The target was a phage tail assembly protein from Chromobacterium, or possibly one domain of it. Its binding site lay mainly along the N-terminal strands.

Target sequence: MKKSKITTLDVGRDVVCRELTVAEIRALFERPPTDQVDALLLPGISLTELAAMTDLPLEDMAALPPSQLEKVLADCREVNPNFFGMQARLEKLLAAARS

Starting 88-residue minibinder: SNIVEFELTTRKGNTYYFEVDFDEESLIFYGEDKNGEPLDEEDLVRDFEEDPSLERQFEEVLEEMPEEDRRIVIRLFRSLMRSGRERQ

The predicted pose of the binder on its target:
């Protein structure tokens, strides 16, 4: 089943989060974040990756407080659990290789 | 928990499932054809344009709700449909 979730932000904007296909997930490895804020603002995902899961483009995120992006992230974790699990597994493997 | 679930089914056997959480003001959506193959919001938009029974079914679902709940469902549904149209 391919799920979508829509949630209303406090500013009144509805954001649609959708489940990515495997091909879309693969394509994200070829799209680096644009800067450090994109890469690091949110735990476990870049803003570029978050935009790919939603109808909230990067330019619209610029006007939102990080706390509102956290609501979008929560939806994306529910809709794309395999993506976030993959990222956690990669982090664990990298940590193990370092020891 | 304040959750309502409903489904809409086309004459050709496509079924669309909705779960609305009125406390969170959120909607979860997924669909499948008669063979169990996944359908998405683009398919929903197309089926709404092609099968008038979907609008009637949706109106019947809304009639069972208080006015406050109807407003939330309509707003979230419109956002889903807009998302499906923009992906086309």
């Amino acid at each position: 089943m391919k799920k979508s979730k829509i949630t209303t932000l406090d500013v009144g904007r509805d954001v649609v989060c959708r489940e990515l296909t495997v091909a879309e997930i693969r394509a994200l490895f070829e799209r680096p974040p644009t800067d450090q804020v994109d890469a690091l603002l949110l735990p476990g995902i870049s803003l570029t990756e978050l935009a790919a899961m939603t109808d909230l483009p990067l330019e619209d995120m610029a006007a939102l407080p990080p706390s509102q992006l956290e609501k979008v992230l929560a939806d994306c974790r529910e809709v794309n659990p395999n993506f976030f699990g993959m990222q956690a597994r990669l982090e664990k493997l990298l940590a193990a290789a370092r020891s | 928990s304040n959750i309502v679930e409903f489904e809409l089914t086309t004459r050709k056997g496509n079924t669309y499932y909705f779960e609305v959480d009125f406390d969170e003001e959120s909607l979860i959506f997924y669909g499948e054809d008669k063979n169990g193959e996944p359908l998405d919001e683009e398919d929903l938009v197309r089926d709404f344009e092609e099968d008038p029974s979907l609008e009637r079914q949706f109106e019947e679902v809304l009639e069972e709700m208080p006015e406050e709940d109807r407003r939330i469902v309509i707003r979230l549904f419109r956002s889903l449909m807009r998302s499906g149209r923009e992906r086309q």

The binder's third strand paired with the target's backbone at Ser4 and Ile6, while its third helix lay across Ile6, Thr8, Asp14, Val16 and Arg18. Below, residues numbered up to 18 are the target's, and the rest are the binder's unless stated otherwise. All structures and effects on binding were computed, not measured.

The first step combined L27W, E32L and R75Y. On the strand, Leu27 had paired with and packed against Ile6, and Glu32 had grazed Met1. On the helix, Arg75 had hydrogen-bonded to Thr8 and formed a salt bridge with Asp14. In the prediction, the variant seemed to bind less strongly than the starting design. The pose shifted: Trp27 paired with Ser4, Leu32 made no lasting contact, and Tyr75 merely rested on Asp14. The bulky indole and the lost charge may both have disturbed the strand pairing.

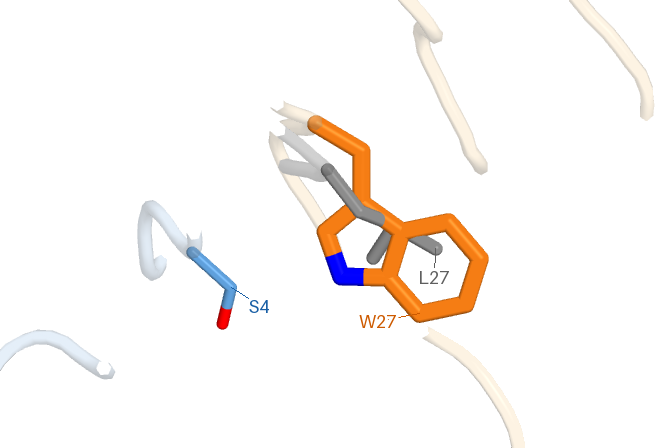
L27W near target Ser4, with the old binder laid onto the new pose, the old side chain gray, the new one orange and target residues blue. Only one of the repeated predictions is pictured each time, with dashes for its possible hydrogen bonds; a bond that most other predictions lack is treated as absent in the text.

Next came I28A and L76F, where the strand's Ile28 had lain against Lys5 and the helix's Leu76 against Ile6. The prediction flagged a possible affinity loss. Phe76 reached both Ile6 and Asp14, but Ala28 touched Lys2 instead of Lys5, and Glu24 lost its salt bridge to Lys5. Alanine was perhaps too small to support that lysine.

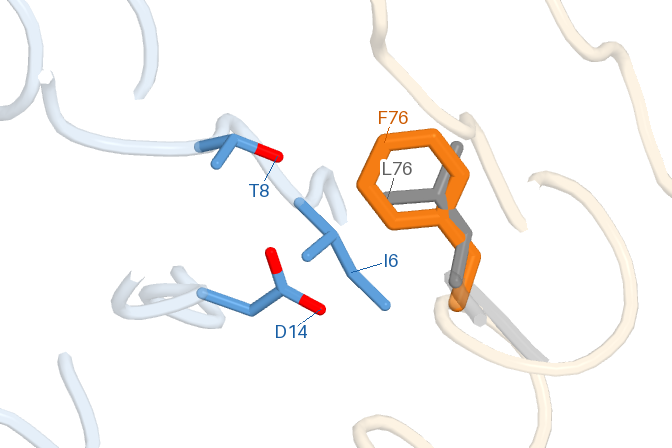
L76F with target Ile6, Thr8 and Asp14.

The third step made L27K, E41D and R87K. Leu27 had covered Ile6, Glu41 in the first helix had hydrogen-bonded to Ser4, and Arg87 in the third had packed on Arg18. These left a much weaker predicted binder. Lys27 kept Ile6 and reached Thr8 and Asp14, while Arg75 lost its hydrogen bond to Thr8. Asp41 let go of Ser4, and Lys87 stayed on Arg18. Burying a charge beside hydrophobic Ile6 may have cost more than the new salt bridge returned.

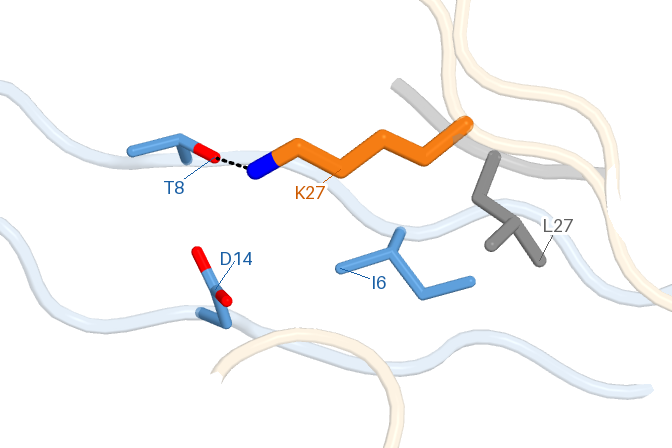
L27K with target Ile6, Thr8 and Asp14.

E25D, Y30Q, L76D and R87S followed. Glu25 had brushed Ile6 through Thr8, Tyr30 had covered Met1 and Lys3, Leu76 had met Ile6, and Arg87 had met Arg18. The variant was predicted to be far less able to bind, and it could not be placed reliably on the target. A carboxylate facing Ile6 was one plausible cause.

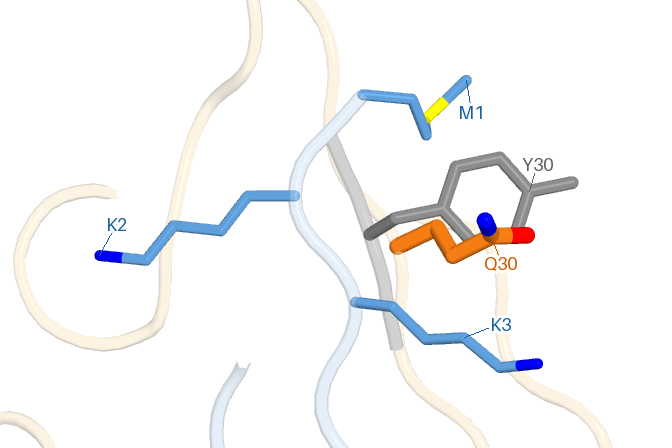
Y30Q with target Met1, Lys2 and Lys3.

The fifth step introduced L27M, P38D and V73T. Leu27 had packed on Ile6, Pro38 in the fourth strand had only skimmed Lys2, and Val73 in the third helix had no steady partner. The computed binding call was an improvement, and this became the running best. Met27 kept both the backbone pairing and the packing with Ile6. Asp38 lay against Met1 and Lys2 and hydrogen-bonded to the Lys2 backbone, while Thr73 stayed off the target. An acid plausibly suited this lysine-rich end, though no substitution was tested alone.

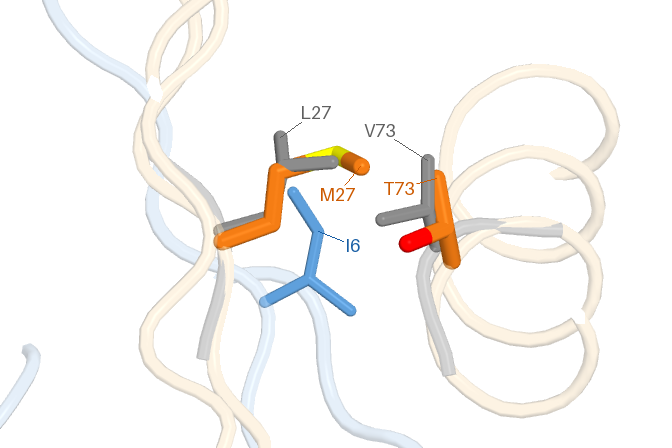
L27M and V73T with target Ile6.

On that design came E25D, L76R and L80E. Glu25 now paired with the Thr8 backbone, and the helix's Leu76 and Leu80 both packed on Ile6. The modelled variant seemed to bind far less strongly than the running best, with no dependable pose. Surrounding Ile6 with charges probably spoiled a hydrophobic patch.

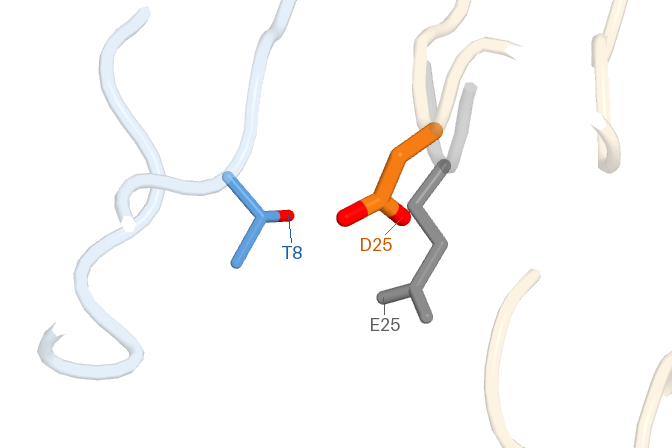
E25D with target Thr8.

The next step joined M27A, Y30I, E32M and R75H. Met27 had held Ile6, Tyr30 had covered Met1 and Lys3, Glu32 had touched Met1, and Arg75 had engaged Thr8 and Asp14. The prediction flagged a large possible affinity loss, and no convincing complex emerged. Shortening several interface side chains at once probably removed too much support.

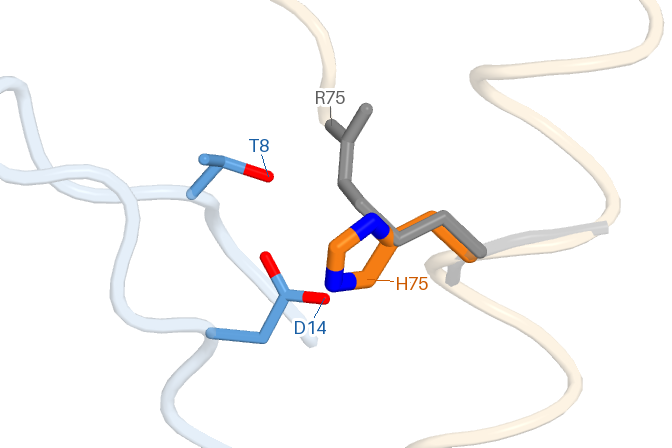
R75H with target Thr8 and Asp14, the variant laid onto the earlier design's pose.

E24R and E41D then altered the loop's salt bridge to Lys5 and the first helix's hydrogen bond to Ser4, respectively. They left a predicted binder about as good as the running best, which was retained. Arg24 only grazed Thr7 and Thr8, and Asp41 had no stable partner. Both original contacts were apparently dispensable here.

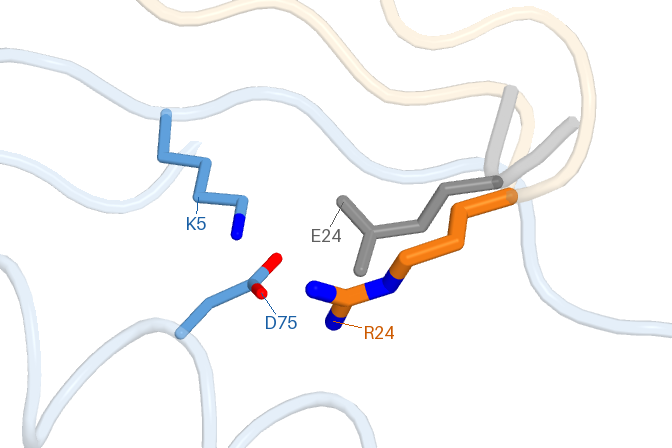
E24R with the target's Lys5 and Asp75.

The ninth step paired V61A with L76F. Val61, in the second helix, had made no steady target contact, and Leu76 had packed on Ile6. The variant was expected to be better able to bind and became the running best. Ala61 stayed off the target. Phe76 spanned Ile6 and Asp14, although Leu80 lost Ile6, Ser26 lost Thr7 and Glu25 lost Thr8. The ring may have supplied useful cover, or Ala61 may have acted indirectly. Either way, the result cast suspicion on I28A in the second step.

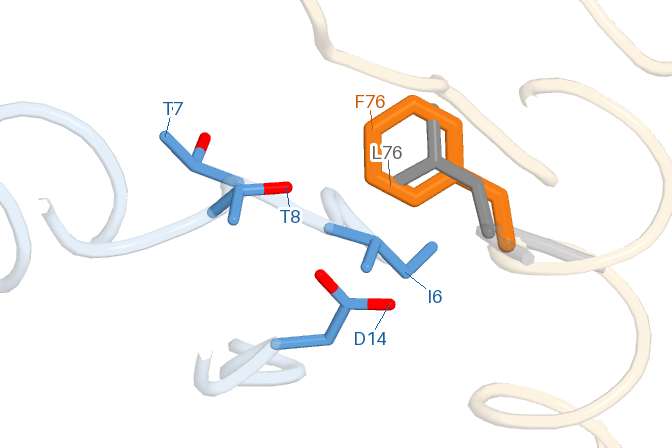
L76F with target Ile6, Thr7, Thr8 and Asp14.

I28Q, Y30I and F76N came next. Ile28 had packed on Lys3 and Lys5, Tyr30 on Met1 and Lys3, and Phe76 on Ile6 and Asp14. Predicted binding was greatly weakened relative to the running best, and the binder's placement was uncertain. Polar amides and the loss of the aromatic rings probably left too little nonpolar surface against the target strand.

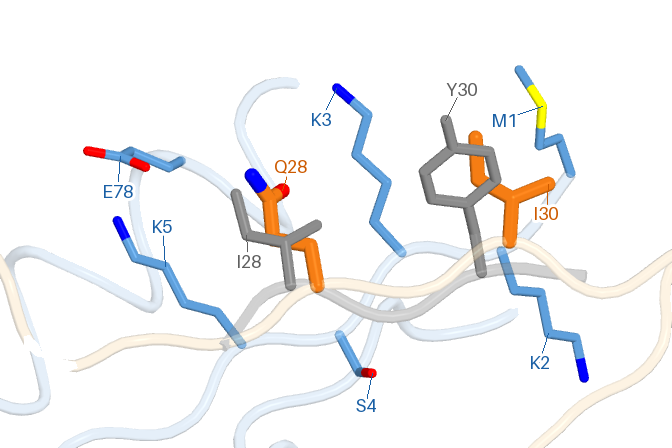
I28Q and Y30I with the target's Met1 through Lys5 and Glu78.

The eleventh step made E24K, E25D, F29Y and R87K. Glu24 had bridged to Lys5, Glu25 had lightly touched Ile6 through Thr8, Phe29 had paired with and packed on Ser4, and Arg87 had lain on Arg18. As modelled, the variant seemed to bind far less strongly. Lys24 left the target, Asp25 hydrogen-bonded to Thr8, and Lys87 remained near Arg18. Tyr29 kept its backbone bond but no longer packed on Ser4. Its added hydroxyl may have fitted poorly, but the contacts did not fully explain so large a drop.

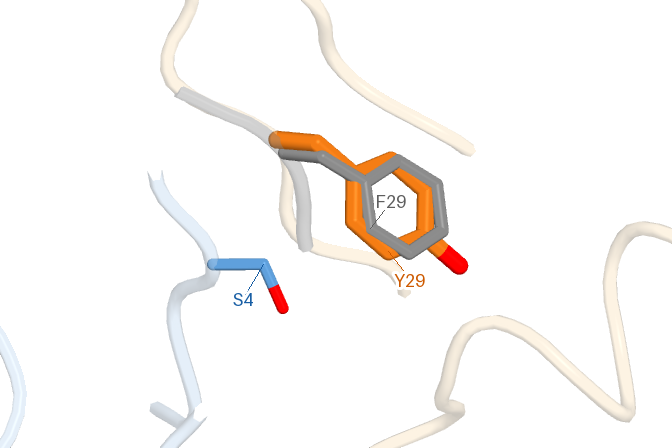
F29Y with target Ser4.

F29L, S79Y, S83E and R87A were then tried together. Phe29 had sat on Ser4, while along the helix Ser79 had hydrogen-bonded to Asp14, Ser83 had touched Val16, and Arg87 had touched Arg18. The computed flag was a large possible affinity loss, without a trustworthy pose. Larger side chains at 79 and 83 may have held the helix away from the target.

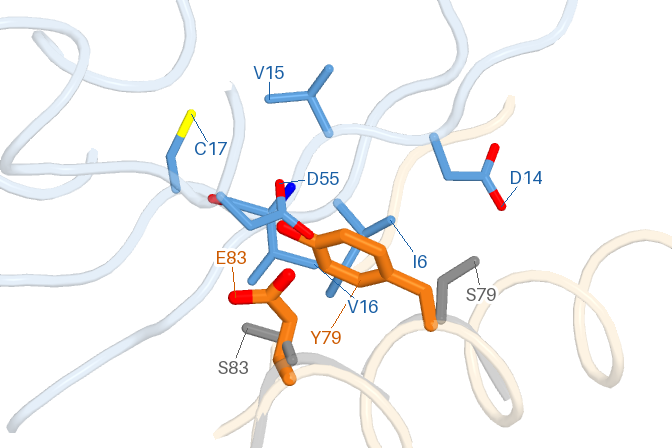
S79Y and S83E near the target's Ile6, Asp14, Val16 and Asp55, the variant laid onto the earlier design's pose.

The thirteenth step combined E25Q, I28T and R75N. Glu25 had been at the fringe near Thr8, Ile28 had covered Lys3 and Lys5, and Arg75 had held Thr8 and Asp14. The set left a weaker predicted binder. Gln25 paired with the Thr8 backbone, but Thr28 kept only Lys3 and Asn75 hardly reached Asp14. The lost reach and charge probably outweighed the extra pairing.

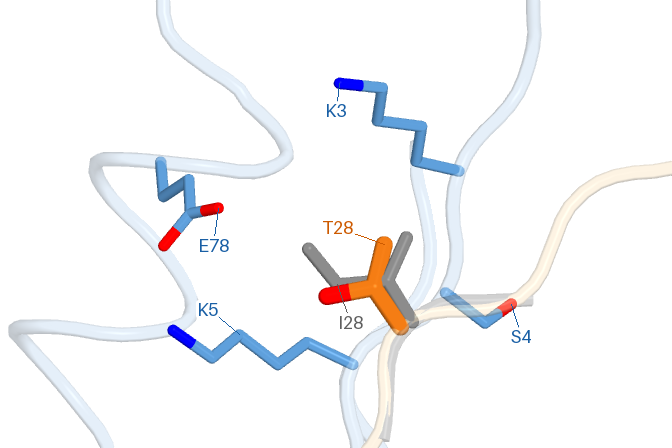
I28T with the target's Lys3, Ser4, Lys5 and Glu78.

E41D and R75Q followed, replacing the glutamate bonded to Ser4 and the arginine bonded to Thr8 and Asp14. The variant was predicted to be less able to bind. It took a different pose, with Asp41 skimming Lys2 and Gln75 only brushing Ile6, Asp14 and Val16. Since E41D had been tolerated alongside E24R, losing the arginine's salt bridge was the likelier cause.

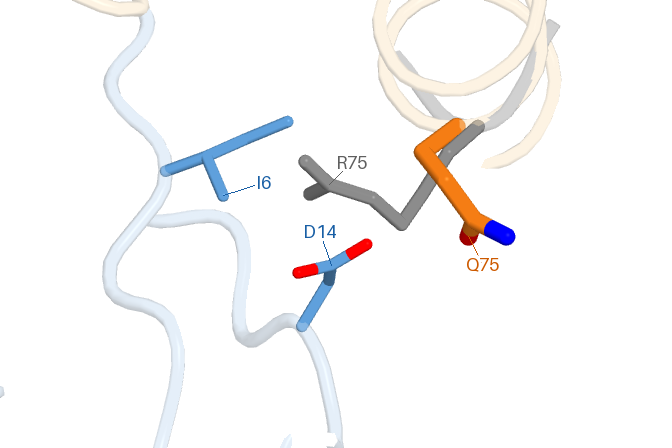
R75Q with target Ile6 and Asp14, the old binder laid onto the new pose.

The fifteenth step made E25R, F76L, F77V and S79A. Glu25 had grazed Ile6 through Thr8, Phe76 had covered Ile6 and Asp14, Phe77 had no steady partner, and Ser79 had hydrogen-bonded to Asp14. The computed call was improved binding, giving a new running best. Arg25 paired with the Thr8 backbone, Leu76 packed on Ile6 and Thr7, Ala79 rested on Asp14, and Val77 stayed off the target. Ser26 regained Thr7, and Arg75 traded its Thr8 hydrogen bond for one to the Gly12 backbone. The smaller helix side chains may together have allowed a closer fit.

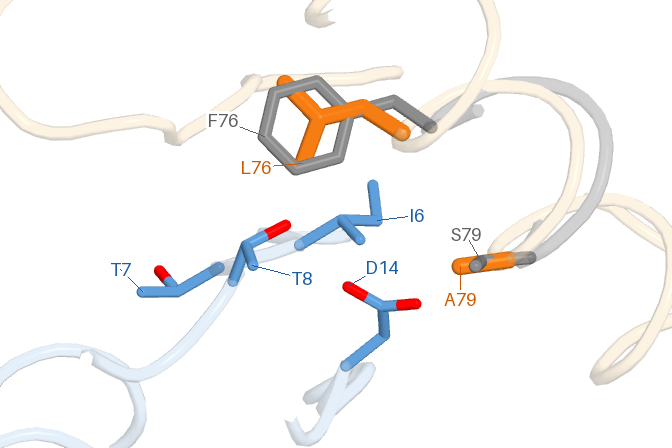
F76L and S79A with target Ile6, Thr7, Thr8 and Asp14.

From there came E24R, R25L and A79L. Glu24 had bridged to Lys5, Arg25 had paired with Thr8, and Ala79 had touched Asp14. In the prediction, the variant seemed to bind much less strongly than the running best. Arg24 sat near the like charge of Lys5, and Leu25 lost the backbone pairing. Leu79 packed on Ile6 and Asp14, while Arg75 lost its Gly12 bond and its packing on Asp14. E24R had been tolerated earlier, so crowding at 79 or the lost pairing seemed more likely to blame.

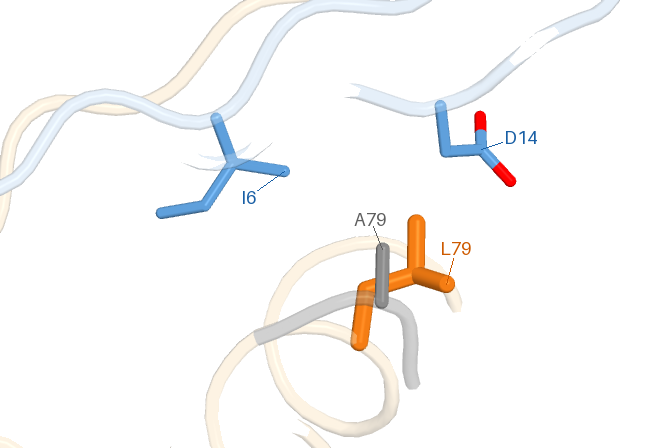
A79L with target Ile6 and Asp14.

Another step combined M27L, D38T, R75H and L76A. Met27 had held Ile6, Asp38 had engaged Met1 and Lys2, Arg75 had contacted Thr8, Gly12 and Asp14, and Leu76 had covered Ile6 and Thr7. The prediction flagged a large possible affinity loss. The strand slipped, pairing Leu27 with Ser4 and Arg25 with Ile6. Thr38 lost contact, His75 made no salt bridge, and Ala76 kept only Ile6. Leu27 had paired with Ile6 in the starting design, so the slip more likely reflected the other substitutions.

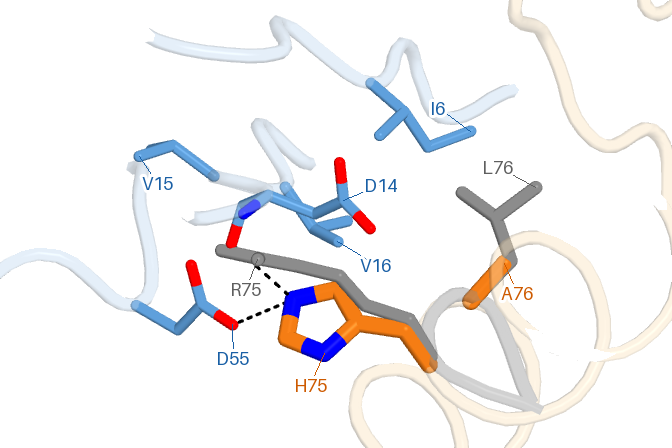
R75H and L76A near the target's Ile6, Asp14, Val16 and Asp55, the old binder laid onto the new pose.

The best design overall came from the fifteenth step and carried E25R, L27M, P38D, V61A, V73T, F77V and S79A, with position 76 back to leucine. Its modelled interface was confident, and its predicted binding was far better than that of the start.

Final sequence: SNIVEFELTTRKGNTYYFEVDFDERSMIFYGEDKNGEDLDEEDLVRDFEEDPSLERQFEEALEEMPEEDRRITIRLVRALMRSGRERQ

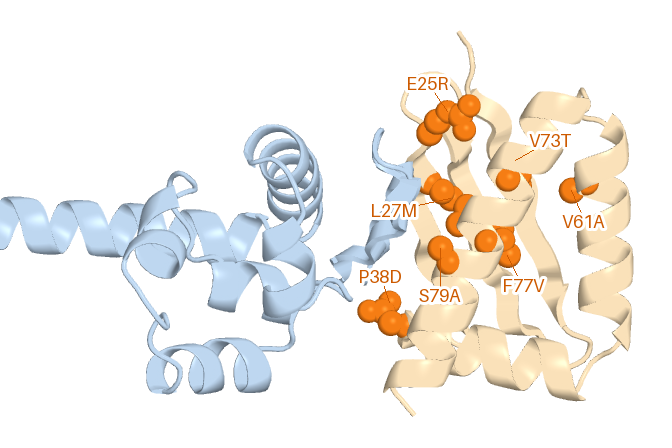
The final complex, with the target pale blue, the binder pale orange and the side chains that differ from the start as orange spheres.

The predictions favored a binder strand paired in register, with positions 25, 27 and 29 opposite the target's Thr8, Ile6 and Ser4. Around Ile6 they favored hydrophobic side chains: methionine or leucine at 27, leucine or phenylalanine at 76, and leucine at 80. The best designs also kept Ile28, Phe29 and Tyr30 along the strand and Asp38 beside Lys2. On the helix, the predictions favored arginine at 75 to reach Asp14, small residues at 79 and 83, and Arg87 against Arg18 despite the shared charge. Because substitutions always came in groups, each preference remained an inference. The changes to avoid were charged or polar side chains in the patch around Ile6, bulk at 79, and replacement of Arg75, which accompanied weaker predicted binding every time.